How do you grip a patch of protein that mixes greasy rings with charges and exposed backbone? This site on a gammaproteobacterial peroxiredoxin offered tryptophans, prolines and alanines beside a lysine, an aspartate and a glutamine, and the binder was an antibody Fv. Every structure and effect below came from prediction, not measurement, so real binding may differ.

Target: MSTTNGNRYLFVITSFDREPDRTAAPLVLANNALAAGADVLVWLTHDGVELVRNEAVAAVKPPSFPSFGELLENYRSNGGRIGVCPPCGKSHGLTDADLSANATWMGAQALLAEMEGRQSLSF

Starting Fv: VH: EVQLLESGGGLVQPGGSLRLSCAVSGISLSDYDMNWVRQAPGKGLEWIGIIDRNGKTYYATWAKGRFTISRDNSKNTVYLQMNSLRAEDTAVYYCAREDPYLLSLLAFDLWGQGTLVTVSS VL: DIQMTQSPSSVSASVGDRVTITCQSSPSLSSSFVSWYQQKPGKAPKLLIYEAKYLQSGVPSRFSGSGSGTDFTLTISSLQPEDFATYYCGGYDINSNVLTFGGGTKVEIK

A model of the two together, with the target as the first chain:
């Protein structure tokens, strides 16, 4: 069930720590959208799938934004959802144990179904 | 038209070896992950293993050590090398491709017609 | 390797009947890693359902899939003569990168 202020967003994140501000910016936006009562999905692909690894994110501090660890914990604790690209997760060696309670494996059709009625930004 | 065609089946004695081929036409094999699946007469489907587009392989536990999957993209062909064959390896052997557009890990959208391997003295 | 326990092993039903086939995984699986196949005698399997619930292109809407965790279901809402076949579930374990098929369910029309 979505609680809505009428807005529904999708943030696609493709990178991890090579450009930490590029990865952090959509996480900041996702947190702000949640605080405003929007229905928010973050979908991770390419190197972005590494965001589900708790120890890896704890070490990343972007120069212009809060740490990945802080951003992701705030997102999760406020009901944010994460979808993870299955072939990208496989190639990165992710397992079910890497997925937090708010993360699910999400292939093409599941993503397209979620996109209905959402505004999308890709980073 | 896209097709998968298995070949190389036949009669082999216990303890023998056999190499099956899966010829791919209508598409470039280099874009696809490929699987081998077998079915003993009157029995169910049994997954053997996969070779991904980068050449990495994974196998069912029972197949490790006896069966090897390889690919030759220049020939558009995947192979299954079977060693130390036993009577219980008698089966129809299929190759199957994983659909790369679904972002799914087990959607085998195209199968060959299979090739029969009989292990008998 | 994971286990996929499929039931019933066979079912006999009339045209128009609702048929339900179940598949139980051990351990639990993401629904993203469950698929269903149809196989007619002498033919290669055909993909029906992927990610537990999405119909493959060209599959009639009388087929549907559902489930999560350990329990997954394939339903044929109104059985047709061409649905005589054996049905298999498949489960992918991302933790070991191993796939396992269920034992199959043979659907026979009375």
């Amino acid at each position: 069930m979505s609680t809505t202020n009428g807005n529904r967003y999708l943030f696609v994140i493709t990178s991890f720590d090579r450009e930490p501000d590029r990865t952090a910016a959509p996480l900041v936006l996702a947190n702000n959208a949640l605080a405003a009562g929007a229905d928010v999905l973050v979908w991770l692909t390419h190197d972005g799938v590494e965001l589900v690894r708790n120890e890896a994110v704890a070490a990343v501090k972007p120069p212009s934004f809060p740490s990945f660890g802080e951003l992701l914990e705030n997102y999760r604790s406020n009901g944010g959802r994460i979808g993870v690209c299955p072939p990208c997760g496989k190639s990165h060696g992710l397992t079910d144990a890497d997925l937090s309670a708010n993360a699910t494996w999400m292939g093409a059709q599941a993503l397209l179904a979620e996109m209905e009625g959402r505004q999308s930004l890709s980073f | 038209e896209v097709q998968l065609l298995e070949s190389g089946g036949g009669l082999v004695q216990p303890g023998g070896s056999l190499r099956l081929s899966c010829a791919v036409s209508g598409i470039s094999l280099s874009d696809y992950d490929m699987n081998w699946v077998r079915q003993a007469p009157g029995k169910g489907l049994e997954w053997i293993g996969i070779i991904d587009r980068n050449g990495k392989t994974y196998y069912a536990t029972w197949a490790k050590g006896r069966f090897t999957i390889s690919r030759d993209n220049s020939k558009n062909t995947v192979y299954l090398q079977m060693n130390s064959l036993r009577a219980e390896d008698t089966a129809v052997y299929y190759c199957a491709r994983e659909d790369p557009y679904l972002l799914s890990l087990l959607a085998f959208d195209l199968w060959g017609q299979g090739t029969l391997v009989t292990v008998s003295s | 390797d994971i286990q996929m326990t499929q039931s019933p092993s066979s079912v006999s039903a009339s045209v128009g009947d609702r048929v339900t086939i179940t598949c139980q995984s051990s351990p639990s699986l993401s629904s993203s890693f469950v698929s269903w196949y149809q196989q007619k005698p002498g033919k290669a399997p055909k993909l029906l359902i992927y990610e537990a619930k999405y119909l493959q292109s060209g599959v009639p809407s009388r087929f549907s899939g559902s489930g999560s965790g350990t329990d997954f279901t394939l339903t044929i809402s109104s059985l047709q003569p061409e649905d005589f076949a054996t049905y298999y579930c498949g489960g992918y374990d991302i933790n070991s990168n191993v796939l396992t098929f269920g034992g199959g369910t043979k659907v026979e029309i009375k």

Binder residues carry HC (heavy chain) or LC (light chain), and unprefixed residues are the target's. Numbering is sequential along each chain. Each mutant was made from, and compared with, the best design so far, which I call the working design.

The first mutant was HC p.Ser28Thr + HC p.Tyr58Asp + LC p.Ser32Ala, and the prediction was that it strengthened binding. In CDR-L1, LC Ala32 gave up the serine's hydrogen bond to the Trp105 backbone but still lay against that residue. HC position 28 stayed off the target, HC position 58 still only grazed Lys90, and LC Tyr92 gained contact with Lys90. No single edit could be credited, but all three entered the working design.

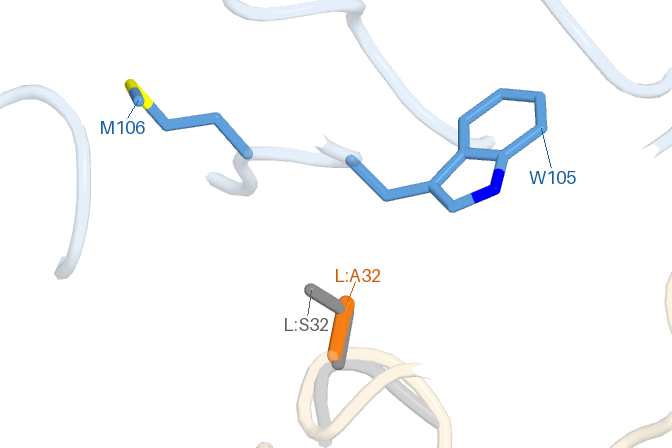
LC p.Ser32Ala near Trp105 and Met106, with the old side chain gray, the new one orange and target residues blue. The close-ups each come from a single predicted structure, whose polar contacts are dashed; the text counts only contacts that most of the models share.

For LC p.Ser30Tyr + LC p.Glu51Gln + LC p.Asn97Gln, predicted affinity fell sharply. LC Tyr30 reached Asp96, Leu99 and Trp105, where serine had just brushed Trp105. LC Gln97 settled against Lys90, and LC position 51 remained marginal. The added contact did not explain the loss, and the set was dropped.

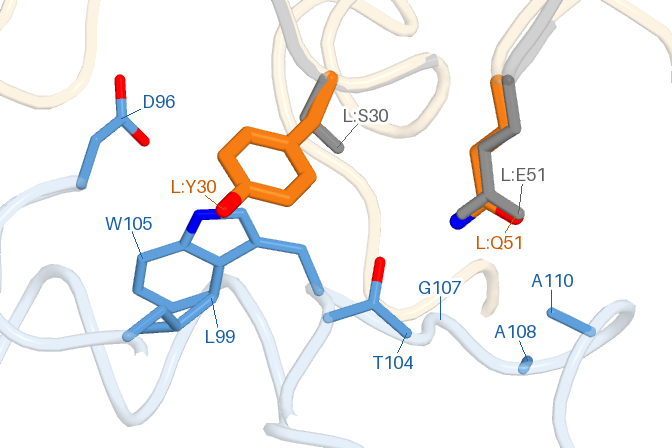
LC p.Ser30Tyr + LC p.Glu51Gln, with target residues including Asp96, Trp105 and Gly107.

Introducing HC p.Ala107Val raised the computed affinity. Neither side chain at this CDR-H3 position touched the target steadily, and LC Tyr92 lost its Lys90 contact. The larger, branched valine may have steadied the loop, though the contacts could not show that. It was carried forward.

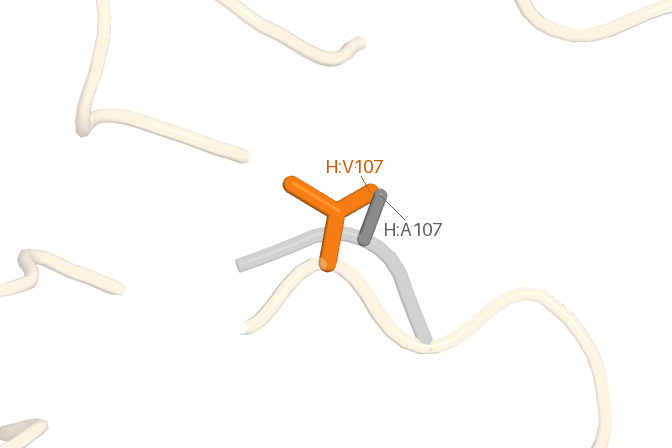
HC p.Ala107Val, with no target residue near enough to draw.

With HC p.Leu103Val + HC p.Leu105Arg + LC p.Ile94His, binding was expected to be much weaker, and the model could no longer place the Fv reliably. HC Leu103 had rested on Trp43, Pro87, Gly107 and Ala108, HC Leu105 on Pro86, Pro87 and Lys90, and LC Ile94 on Lys90, Thr95 and Trp105. Arginine beside a lysine could have been repulsive, but several hydrophobic contacts changed at once. None was kept.

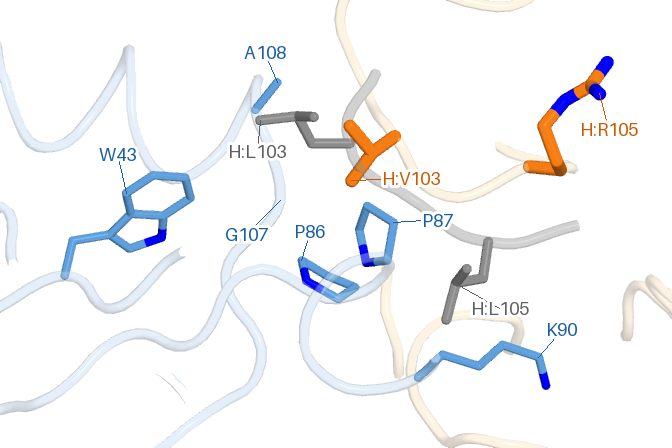
HC p.Leu103Val + HC p.Leu105Arg near Trp43, Pro86, Pro87 and Lys90.

As for HC p.Leu105Phe + LC p.Phe33Tyr + LC p.Ile94Gly, modelled affinity was far lower, again without a trustworthy pose. The edits enlarged the side chain facing the prolines, added a hydroxyl to the ring on Pro86 and Trp105, and deleted the isoleucine side chain. Crowding or lost packing seemed plausible, and the working design stood.

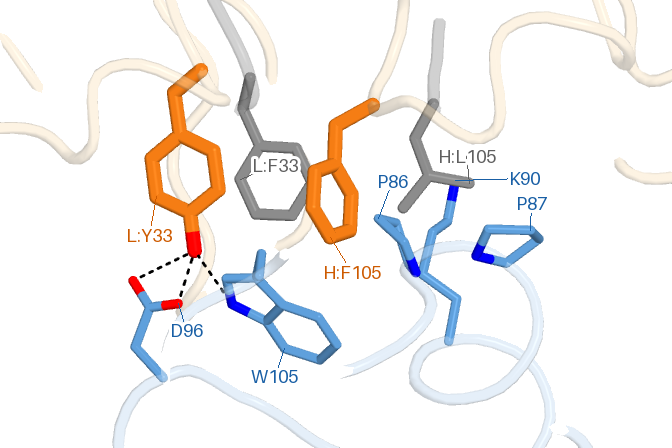
HC p.Leu105Phe + LC p.Phe33Tyr near Pro86, Pro87, Lys90 and Trp105.

Putting in LC p.Phe33Ile alone greatly lowered predicted affinity and left the docking uncertain. Isoleucine is also hydrophobic, so I inferred that Pro86 and Trp105 needed the flat face and reach of an aromatic ring. LC Phe33 stayed.

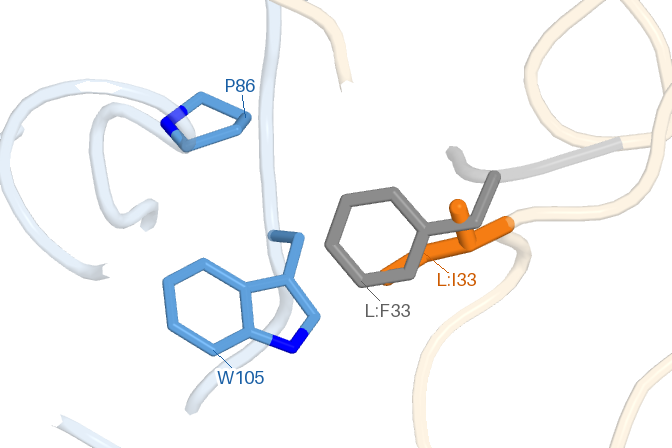
LC p.Phe33Ile beside Pro86 and Trp105.

The model's guess for HC p.Leu106Gly + HC p.Phe108Leu + LC p.Tyr50Thr was stronger binding. At LC framework position 50, threonine hydrogen-bonded to Gln109, which tyrosine had only leaned on. HC Gly106 lost a faint Lys90 contact, and HC position 108 remained off the target. Meanwhile HC Leu102 gained Gln109, and LC Glu51 met Gly107 and hydrogen-bonded to its backbone. Smaller side chains perhaps let the surfaces settle closer. This became the working design.

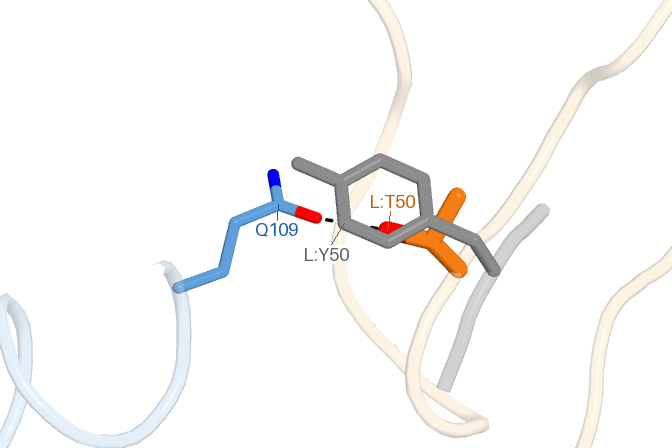
LC p.Tyr50Thr beside Gln109.

On LC p.Phe33Tyr by itself, the computed verdict was weaker affinity. The ring still met Pro86 and Trp105, and LC Ile94 picked up Thr95. The hydroxyl found no hydrogen bond to the target, so burying it may have been costly. The edit was discarded.

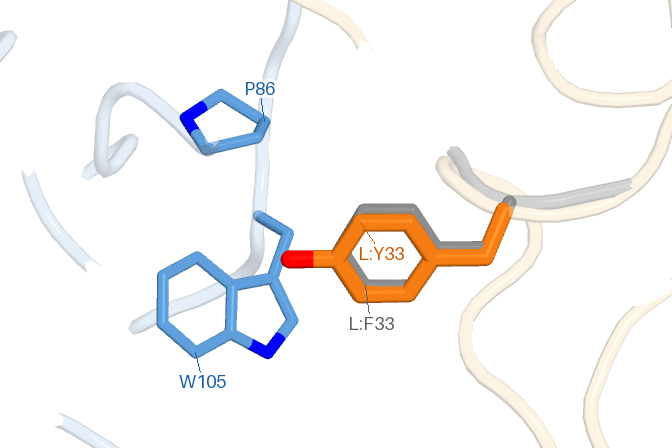
LC p.Phe33Tyr beside Pro86 and Trp105.

Introducing HC p.Leu103Met + LC p.Thr50Gly + LC p.Ile94Gln cut modelled affinity severely. HC Met103 kept the leucine's partners except Gly107, and LC Gly50 could not hydrogen-bond to Gln109 as threonine had. LC Gln94 kept Trp105 but traded Lys90 packing for a bond to the Leu94 backbone. That bond apparently did not offset the losses, and the set was dropped.

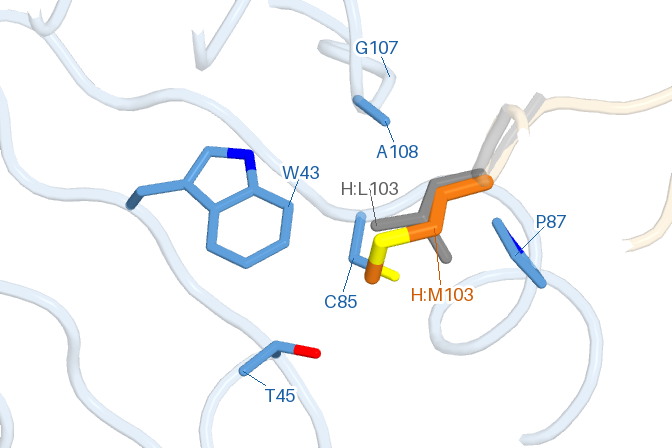
HC p.Leu103Met near Trp43, Pro87, Gly107 and Ala108.

Next came HC p.Glu98Asp + LC p.Ala32Ser + LC p.Thr50Tyr, predicted to weaken binding. HC position 98 had no steady contact either way, and LC Ser32 recovered its bond to the Trp105 backbone. LC Tyr50, however, went back to merely touching Gln109, while the HC Leu102 contact with Gln109 and the LC Glu51 contacts with Gly107 vanished. This fitted the idea that tyrosine held that region apart, without proving it. The working design stayed.

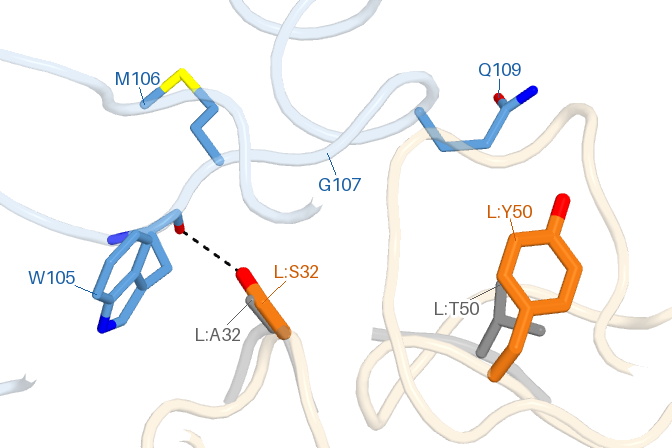
LC p.Ala32Ser + LC p.Thr50Tyr near Trp105, Met106, Gly107 and Gln109.

For HC p.Leu103Gln, expected affinity was about unchanged. Glutamine retained Pro87 and Ala108 but let go of Trp43 and Gly107, suggesting that those latter contacts were dispensable. With no clear gain, leucine remained.

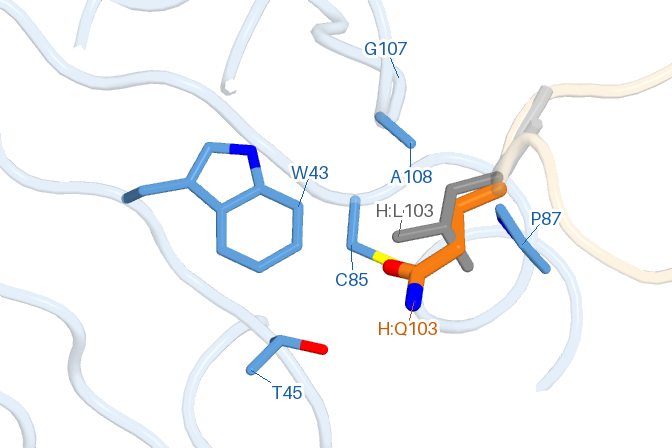
HC p.Leu103Gln near Trp43, Pro87, Gly107 and Ala108.

Bringing in HC p.Leu103Glu + LC p.Ile94Leu + LC p.Asn95Thr lowered predicted affinity. HC Glu103 touched the same residues as glutamine had, but put a charge against nonpolar surface. LC Leu94 kept Lys90 and Trp105 and added Thr95, and LC Asn97 gained a bond to Lys90. LC Thr95 lost the asparagine's hydrogen bonds to the Asp96 side chain and backbone. Either the charge or those lost bonds could have been responsible, and nothing was retained.

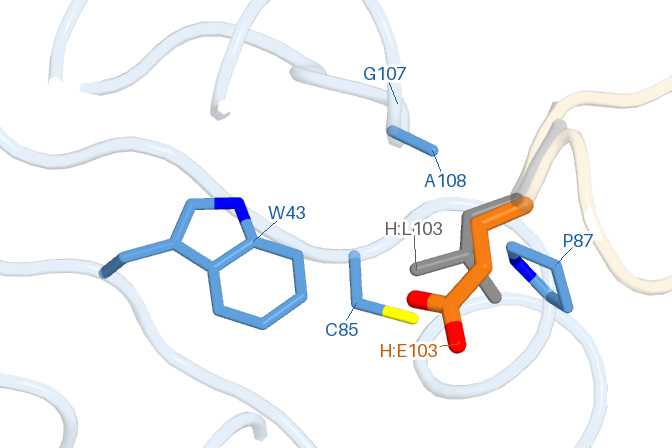
HC p.Leu103Glu near Trp43, Pro87, Gly107 and Ala108.

The prediction for LC p.Asn97Gln alone was roughly unchanged binding. The longer amide rested on Lys90, which asparagine had hardly reached, but LC Ile94 lost that same lysine, so it looked like an even trade. It was not adopted. The result also hinted that the earlier mutant containing it had suffered from its other edits.

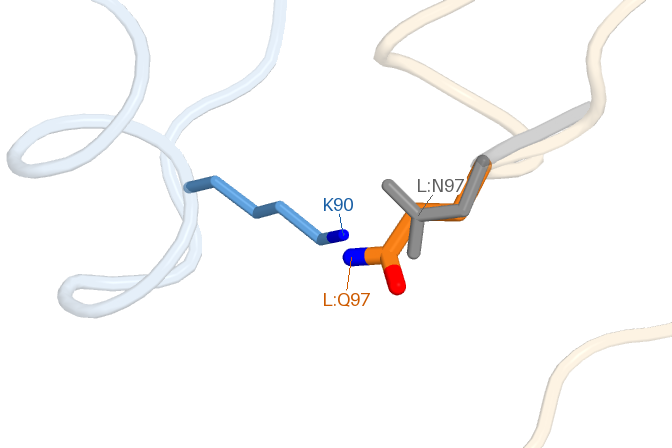
LC p.Asn97Gln beside Lys90.

With LC p.Ser30Met + LC p.Tyr54Leu + LC p.Asn95Ser, computed affinity dropped steeply. LC Met30 spread from Trp105 onto Asp96 and Leu99, LC Leu54 lost Ala113, and LC Ser95 let go of Asp96. LC Phe33 also lost Pro86, and LC Glu51 lost Gly107 packing and its Gln109 backbone bond. New bonds from LC Gln56 to Gln109 and LC Asn97 to Lys90 evidently did not compensate, and the set was dropped.

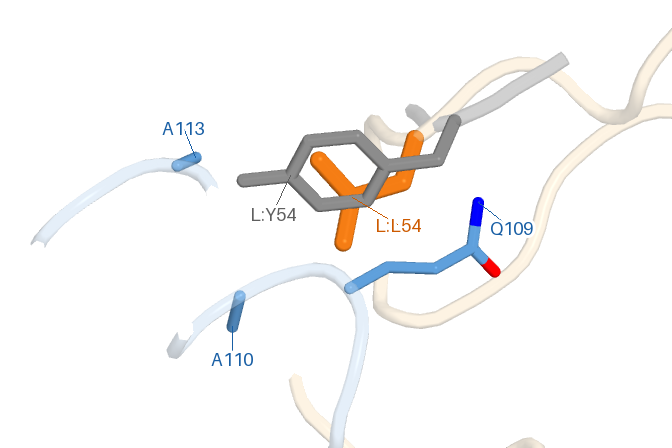
LC p.Tyr54Leu near Gln109, Ala110 and Ala113.

The best design overall was therefore the seventh mutant, carrying HC p.Ser28Thr + HC p.Tyr58Asp + HC p.Leu106Gly + HC p.Ala107Val + HC p.Phe108Leu + LC p.Ser32Ala + LC p.Tyr50Thr. It was predicted to bind far better than the start, with a confidently modelled interface.

Final Fv: VH: EVQLLESGGGLVQPGGSLRLSCAVSGITLSDYDMNWVRQAPGKGLEWIGIIDRNGKTDYATWAKGRFTISRDNSKNTVYLQMNSLRAEDTAVYYCAREDPYLLSLGVLDLWGQGTLVTVSS VL: DIQMTQSPSSVSASVGDRVTITCQSSPSLSSAFVSWYQQKPGKAPKLLITEAKYLQSGVPSRFSGSGSGTDFTLTISSLQPEDFATYYCGGYDINSNVLTFGGGTKVEIK

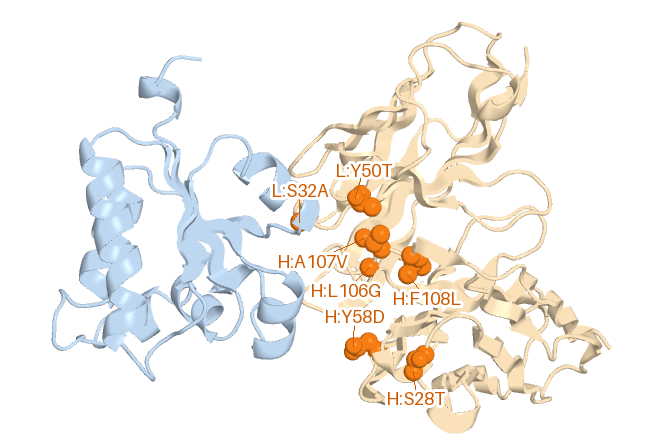
The final complex, with the target pale blue, the binder pale orange and side chains that differ from the start as orange spheres.

For this target, the predictions favored a hydrophobic center with well-placed polar groups around it. The clearest preference was phenylalanine at LC 33, against Pro86 and Trp105. They also supported keeping aliphatic side chains at HC 105 and LC 94 around the prolines, Lys90 and Trp105, although these were only changed in combinations. HC 103 accepted leucine or glutamine over Pro87 and Ala108, and HC 107 preferred valine to alanine without touching the target.

Around Gly107 to Ala113, the favored arrangement had a small hydrogen-bonding threonine at LC 50, glutamate at LC 51 bonding to backbone, tyrosine at LC 54, and the HC Leu102 backbone paired with Ala108. Across the site, LC Asn95 held Asp96 and LC Tyr92 bonded to Lys90.

On these predictions I would avoid isoleucine or tyrosine at LC 33 and, more tentatively, bulk at LC 30, arginine or phenylalanine at HC 105, glutamate at HC 103 and shorter-reaching replacements for LC Asn95. Extra contacts alone were a poor guide to predicted affinity.